Student: How does a binder cover a surface where greasy methionines and leucines lie among histidines and positively charged side chains? The target is pyrimidine dimer DNA glycosylase, and the design is a 65-residue minibinder.

Target: MRMWLVPPSHMCRKHLLGEHVELHMLLGTLKKGKSITGFLSGGLIDPCRMYKRHGELVREMERRGYAHNSPLTEEECTEALRDYDCSTAHIDINANALELRRRCRECARLIPPEAVQS

Starting binder: QHPSFVDHFDRKELKGTAEMLQKSMNPDPNKPEDREIARLLAEILQRSEELPVSEIKRLLKKILD

Predicted structure:
Amino acid sequence: MRMWLVPPSHMCRKHLLGEHVELHMLLGTLKKGKSITGFLSGGLIDPCRMYKRHGELVREMERRGYAHNSPLTEEECTEALRDYDCSTAHIDINANALELRRRCRECARLIPPEAVQS
Amino acid sequence: QHPSFVDHFDRKELKGTAEMLQKSMNPDPNKPEDREIARLLAEILQRSEELPVSEIKRLLKKILD
Repeated sequence: MRMWLVPPSHMCRKHLLGEHVELHMLLGTLKKGKSITGFLSGGLIDPCRMYKRHGELVREMERRGYAHNSPLTEEECTEALRDYDCSTAHIDINANALELRRRCRECARLIPPEAVQS
Repeated sequence: QHPSFVDHFDRKELKGTAEMLQKSMNPDPNKPEDREIARLLAEILQRSEELPVSEIKRLLKKILD
């Protein structure tokens, strides 16, 4: 349950579709005024990247021939985040790529070894 | 272990989440994992009014894990 932020082409169908739906759930959570502190402190989300990341996921879904999704607009994201301090998020993308390789055989096949070296 | 956005959602929102996943999914009938995910989504959507909300949350977490 997180924003992976690895290249979408490196993610299996399950994780690709999963992150896509997680972004819609993040927007919904923000619109309801629910706290996201636990997700931030866990390094799970970067809300200010939500709109850009959603577009990246949709482009890869389109490349793979997956059905299009409910729109997630820049206006909705901007409004939901109007009082949010974008400097508070931290995601370790390399750690996320390692975790995807560890937990998922298909992601391990898609993520090249050089993408997690360092 | 990690928090889940699913826990913030009510029955209508959980049903909408399952519908979004089902519409986006293009399952490979030769992959058992794809058949199981498709089966779980169909169960949520067919029984969304009779299943406890906690059970719908459990099933969605299983699909998204």

Tutor: It has to bury nonpolar surface without stranding polar groups. All structures and binding effects here come from computation, not measurement.

Student: Binder loop residue Phe5 lies against target Met25, Leu26, Thr29, Phe39 and Ile45, and Val6 against that same methionine. How does F5A+V6P look for binding?

Tutor: Poor; predicted binding deteriorates. Ala5 reaches only target Met1, and Pro6 has no lasting contact. Emptying a hydrophobic pocket probably hurts, though proline may contribute.

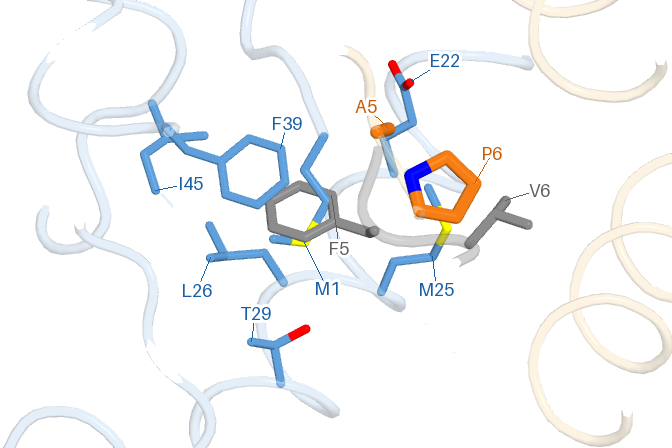
F5A+V6P, with old side chains gray, new ones orange and target residues, including Met25 and Phe39, blue. Only one of the repeated predictions is pictured each time, with dashes for its possible hydrogen bonds; some don't hold up in repeat predictions, and the text doesn't count them.

Student: Binder Glu13 forms a salt bridge with target Lys32, while Lys61 grazes target Met1. What's the outcome of E13Q+K61R?

Tutor: A predicted reduction. Gln13 still touches Lys32 without pairing charges, and Arg61 has no steady partner. Binder Asp10 takes up the bridge, apparently without compensating for the substitutions.

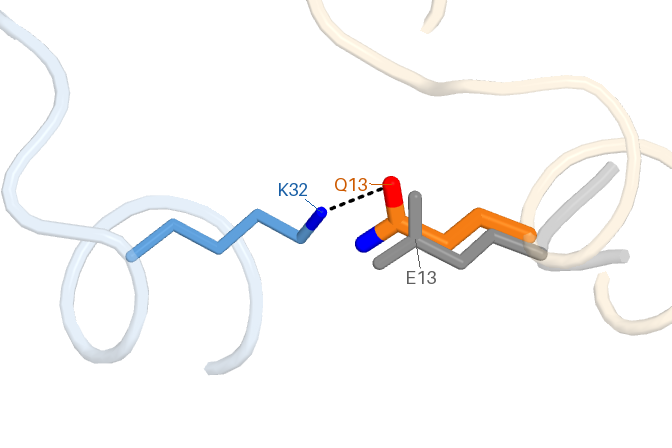
E13Q beside target Lys32.

Student: Met20, in the binder's first helix, rests on target His20, Val21 and His24. Is binding lost with M20H?

Tutor: No, it's predicted to be preserved. The histidine keeps Val21 and hydrogen-bonds to target Ser70, perhaps trading packing for polar contact. It isn't carried forward.

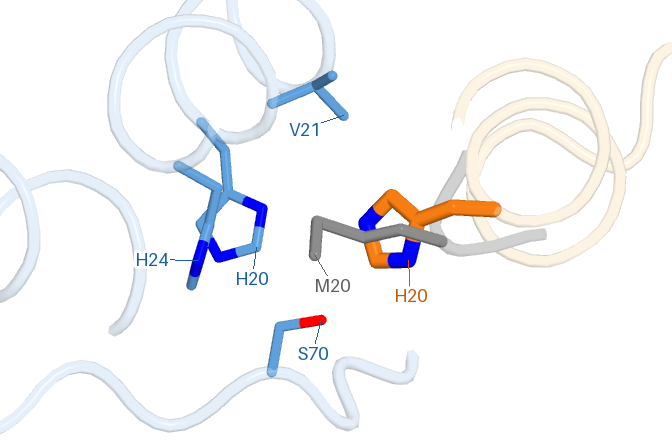
M20H among target His20, Val21, His24 and Ser70.

Student: Binder loop residue Pro3 touches target Phe39 and Leu44. Is P3F positive, negative or null for affinity?

Tutor: Null, by prediction. The ring adds target Gly38, but binder His2 lets go of target Arg2 and Leu44, possibly cancelling any benefit.

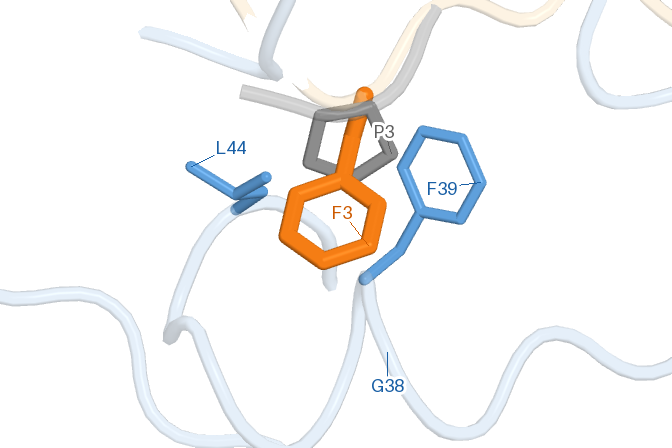
P3F near target Gly38, Phe39 and Leu44.

Student: F5Y adds a hydroxyl to the ring in that hydrophobic pocket. Is this mutant a downgrade from the best design so far, still the starting one?

Tutor: Yes, a predicted downgrade. Tyr5 meets target Glu22 but loses Thr29 and Ile45, suggesting that the ring shifts to accommodate its polar tip.

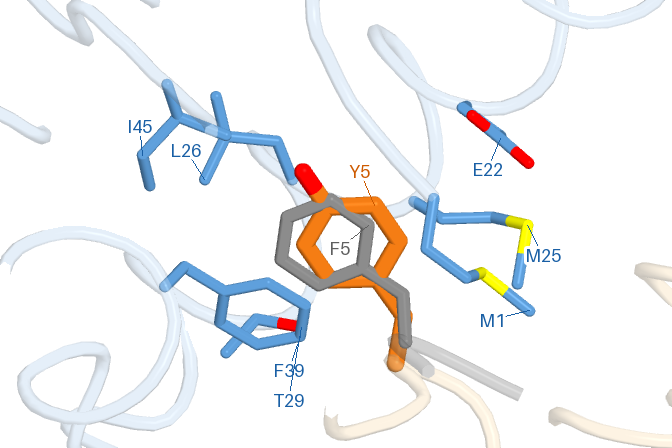
F5Y with target Glu22, Thr29, Phe39 and Ile45.

Student: F5S+D65W changes that pocket residue and the binder's terminal Asp65, which has a backbone hydrogen bond with target Lys14. Is it likely to gain or lose affinity?

Tutor: It's expected to lose. Ser5 touches only target Met1 and Met25, and Trp65 merely brushes target Lys14 and Arg103. Either loss could matter.

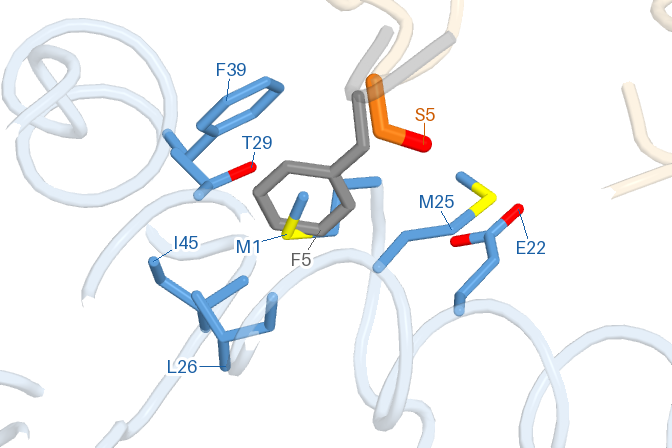
F5S with target Met1, Met25 and Phe39.

Student: In the binder's first and third helices, Lys23 skims target Ala67 and Ile63 skims target Lys14. How does K23G+I63V look?

Tutor: Unremarkable, with computed binding unchanged. Both contacts stay marginal, so there is probably little to lose.

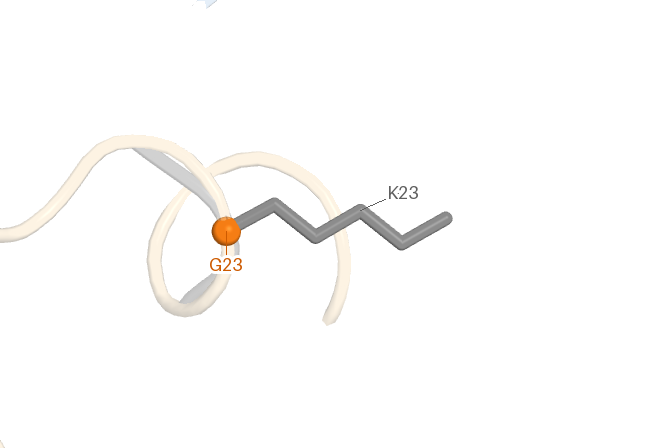
K23G, with no target residue close enough to draw.

Student: Binder loop residue Pro27 just reaches target Arg13. What's the outcome of P27F?

Tutor: No meaningful predicted shift. Phe27 hardly engages Arg13 either, so its extra surface seems unused.

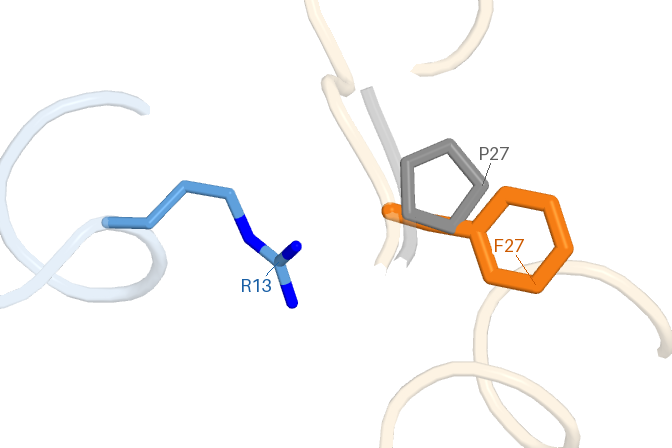
P27F near target Arg13.

Student: Binder Met20 covers target His20, Val21 and His24, while Leu64, in the third helix, meets target Met1. Is binding lost with M20S+L64S?

Tutor: Yes, predicted binding declines sharply. The binder can't be placed reliably, so no new contacts can be read. Removing two hydrophobic supports is a plausible cause, but their shares are unknown.

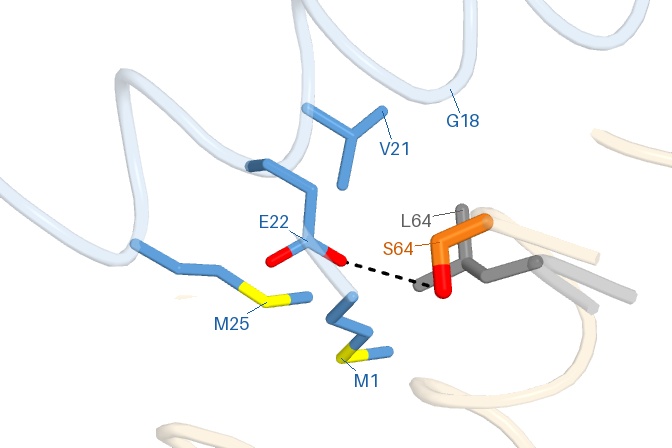
L64S with target Met1, Val21 and Met25.

Student: Binder loop residue Phe9 leans on target Met25, and first-helix Ser24 lightly touches target Leu17, Met61, Tyr66 and Ala67. How would you rate F9N+S24D?

Tutor: Most likely null, as modelled. Asn9 nearly loses Met25, while Asp24 settles against Leu17 and Met61 and hydrogen-bonds to target His20. A loss and a gain may balance.

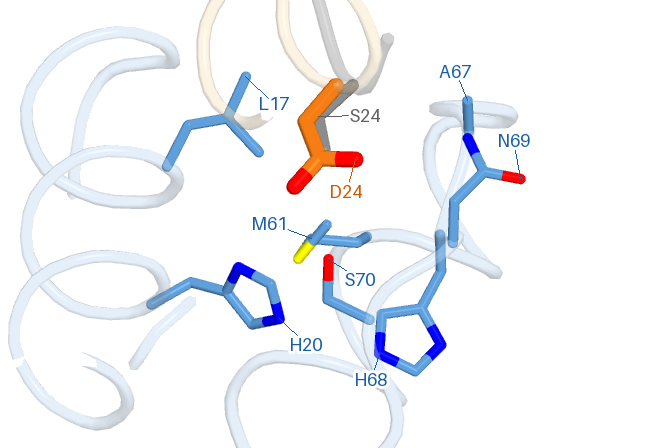
S24D among target Leu17, His20 and Met61.

Student: P27F+D65F replaces the proline near target Arg13 and the aspartate bonded to target Lys14. Is that a downgrade?

Tutor: Yes, in the predictions. Phe27 stays peripheral, and Phe65 trades the Lys14 bond for target Met1. Since P27F alone is neutral, D65F is the likelier cause.

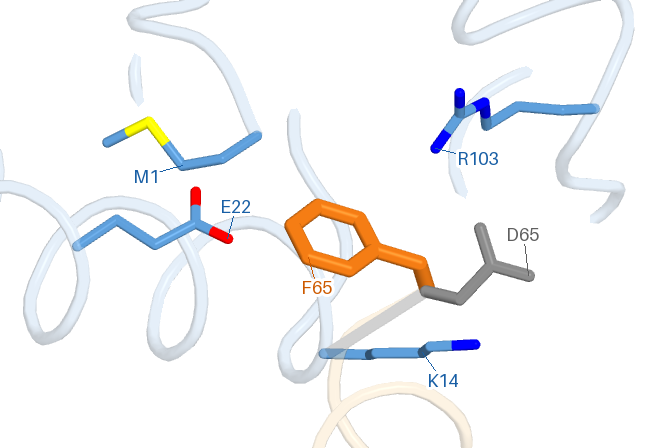
D65F with target Met1 and Lys14.

Student: F5E+D28E alters the pocket phenylalanine and a binder loop aspartate that grazes target Arg13. Gain or loss?

Tutor: An expected loss of affinity, with no trustworthy bound arrangement to inspect. Burying charge in a greasy pocket would be costly, although this mutant doesn't isolate that.

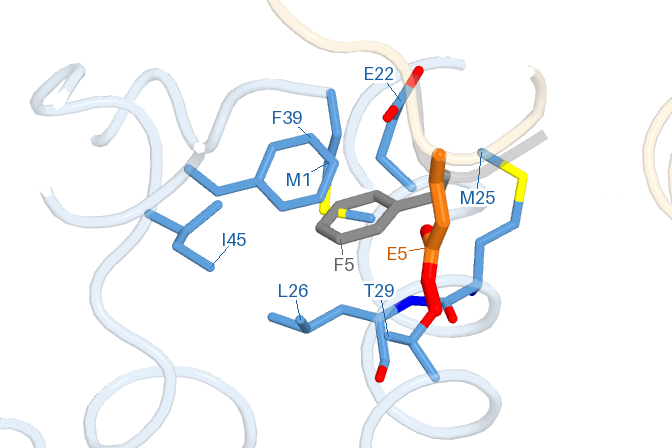
F5E with target Met25, Leu26, Phe39 and Ile45.

Student: Binder Phe9 contacts target Met25, and Leu64 target Met1. How does F9W+L64F look?

Tutor: Poor; modelled binding weakens. Yet Trp9 adds target His24, Gly28 and a hydrogen bond to Thr29, while Phe64 adds target Val21 and Met25. The contacts don't explain this result.

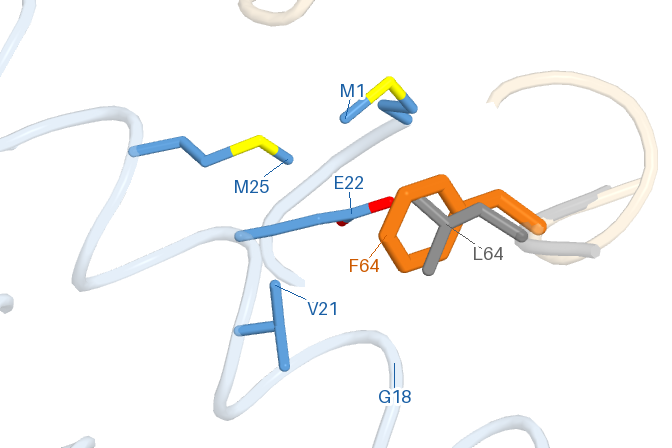
L64F beside target Met1, Val21 and Met25.

Student: Still in the starting design, Pro3 sits on target Phe39 and Leu44, and Ser24 skims the patch around target Leu17 and Met61. What's the outcome of P3H+S24E?

Tutor: A predicted improvement, making this the best design so far. His3 adds target Gly38. Glu24 hydrogen-bonds to target His20 and Ser70 and has a backbone hydrogen bond with Arg13. Glutamate's reach plausibly suits these polar partners, but neither substitution is tested alone.

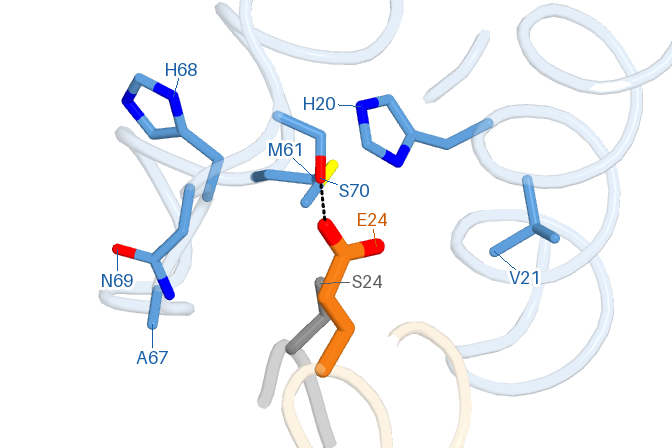
S24E with target His20, Met61 and Ser70.

Student: Building on that design, V6I+E24A changes this hydrogen-bonding glutamate and the valine that starts out on target Met25. Is binding lost?

Tutor: Yes, computed binding declines. Ile6 lies against that methionine, but Ala24 makes none of glutamate's hydrogen bonds. That supports a role for Glu24 without clearing Ile6. Both substitutions are dropped.

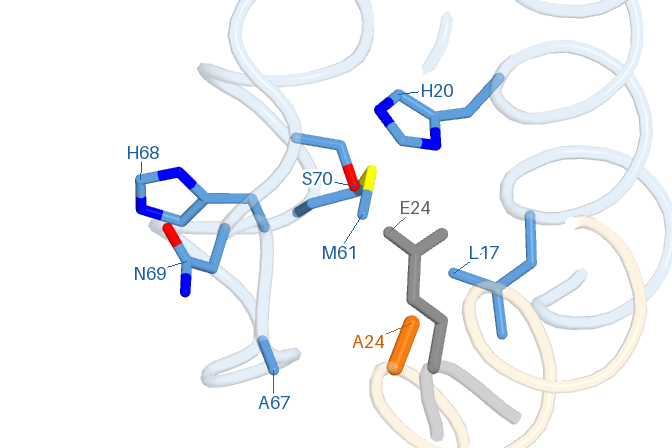
E24A with target Leu17, His20 and Ser70.

Student: Binder loop residue His8 rests against target Thr29 and Lys34. How would you rate H8F, added to P3H+S24E?

Tutor: Most likely positive for predicted affinity, and it's kept. Phe8 retains both partners and adds target Phe39, probably extending the aromatic cluster around binder Phe5. Binder Leu64 also picks up target Met1.

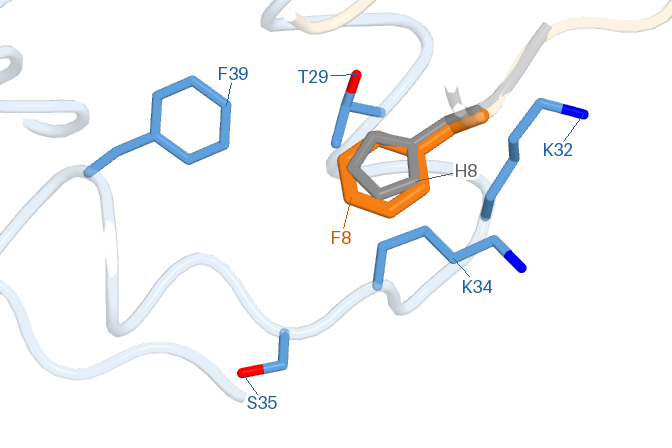
H8F among target Thr29, Lys34 and Phe39.

Student: Which design is best overall?

Tutor: P3H+H8F+S24E, predicted to bind far better than the start, with a confidently modelled interface.

Its sequence: QHHSFVDFFDRKELKGTAEMLQKEMNPDPNKPEDREIARLLAEILQRSEELPVSEIKRLLKKILD

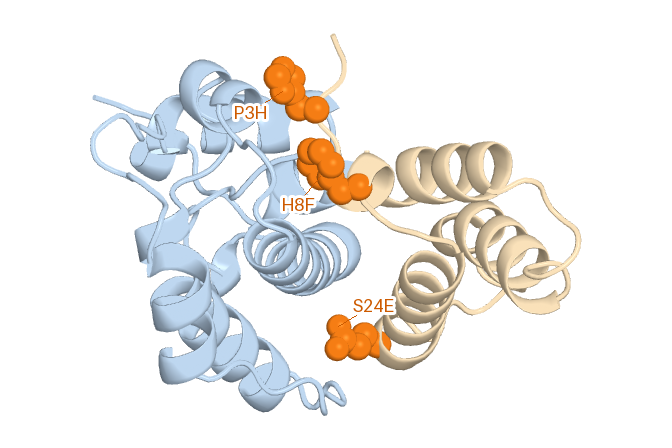
The final complex, target pale blue and binder pale orange, with P3H+H8F+S24E as orange spheres.

Student: What does this target want from a binder?

Tutor: The predictions favor phenylalanine at binder positions 5 and 8, around target Thr29 and Phe39, with His3 alongside. They favor acidic side chains facing polar partners: Glu13 for target Lys32, and Glu24 for target His20 and Ser70. Binder Phe9, Met20 and Leu64 supply packing around target Met25, Val21 and Met1, although histidine is tolerated at position 20.

They disfavor small or polar replacements for Phe5, even tyrosine. Paired substitutions, which are less conclusive, also argue against serines at both 20 and 64, an aromatic at 65, and enlarging 9 and 64 together. Extra contacts alone don't guarantee better predicted binding.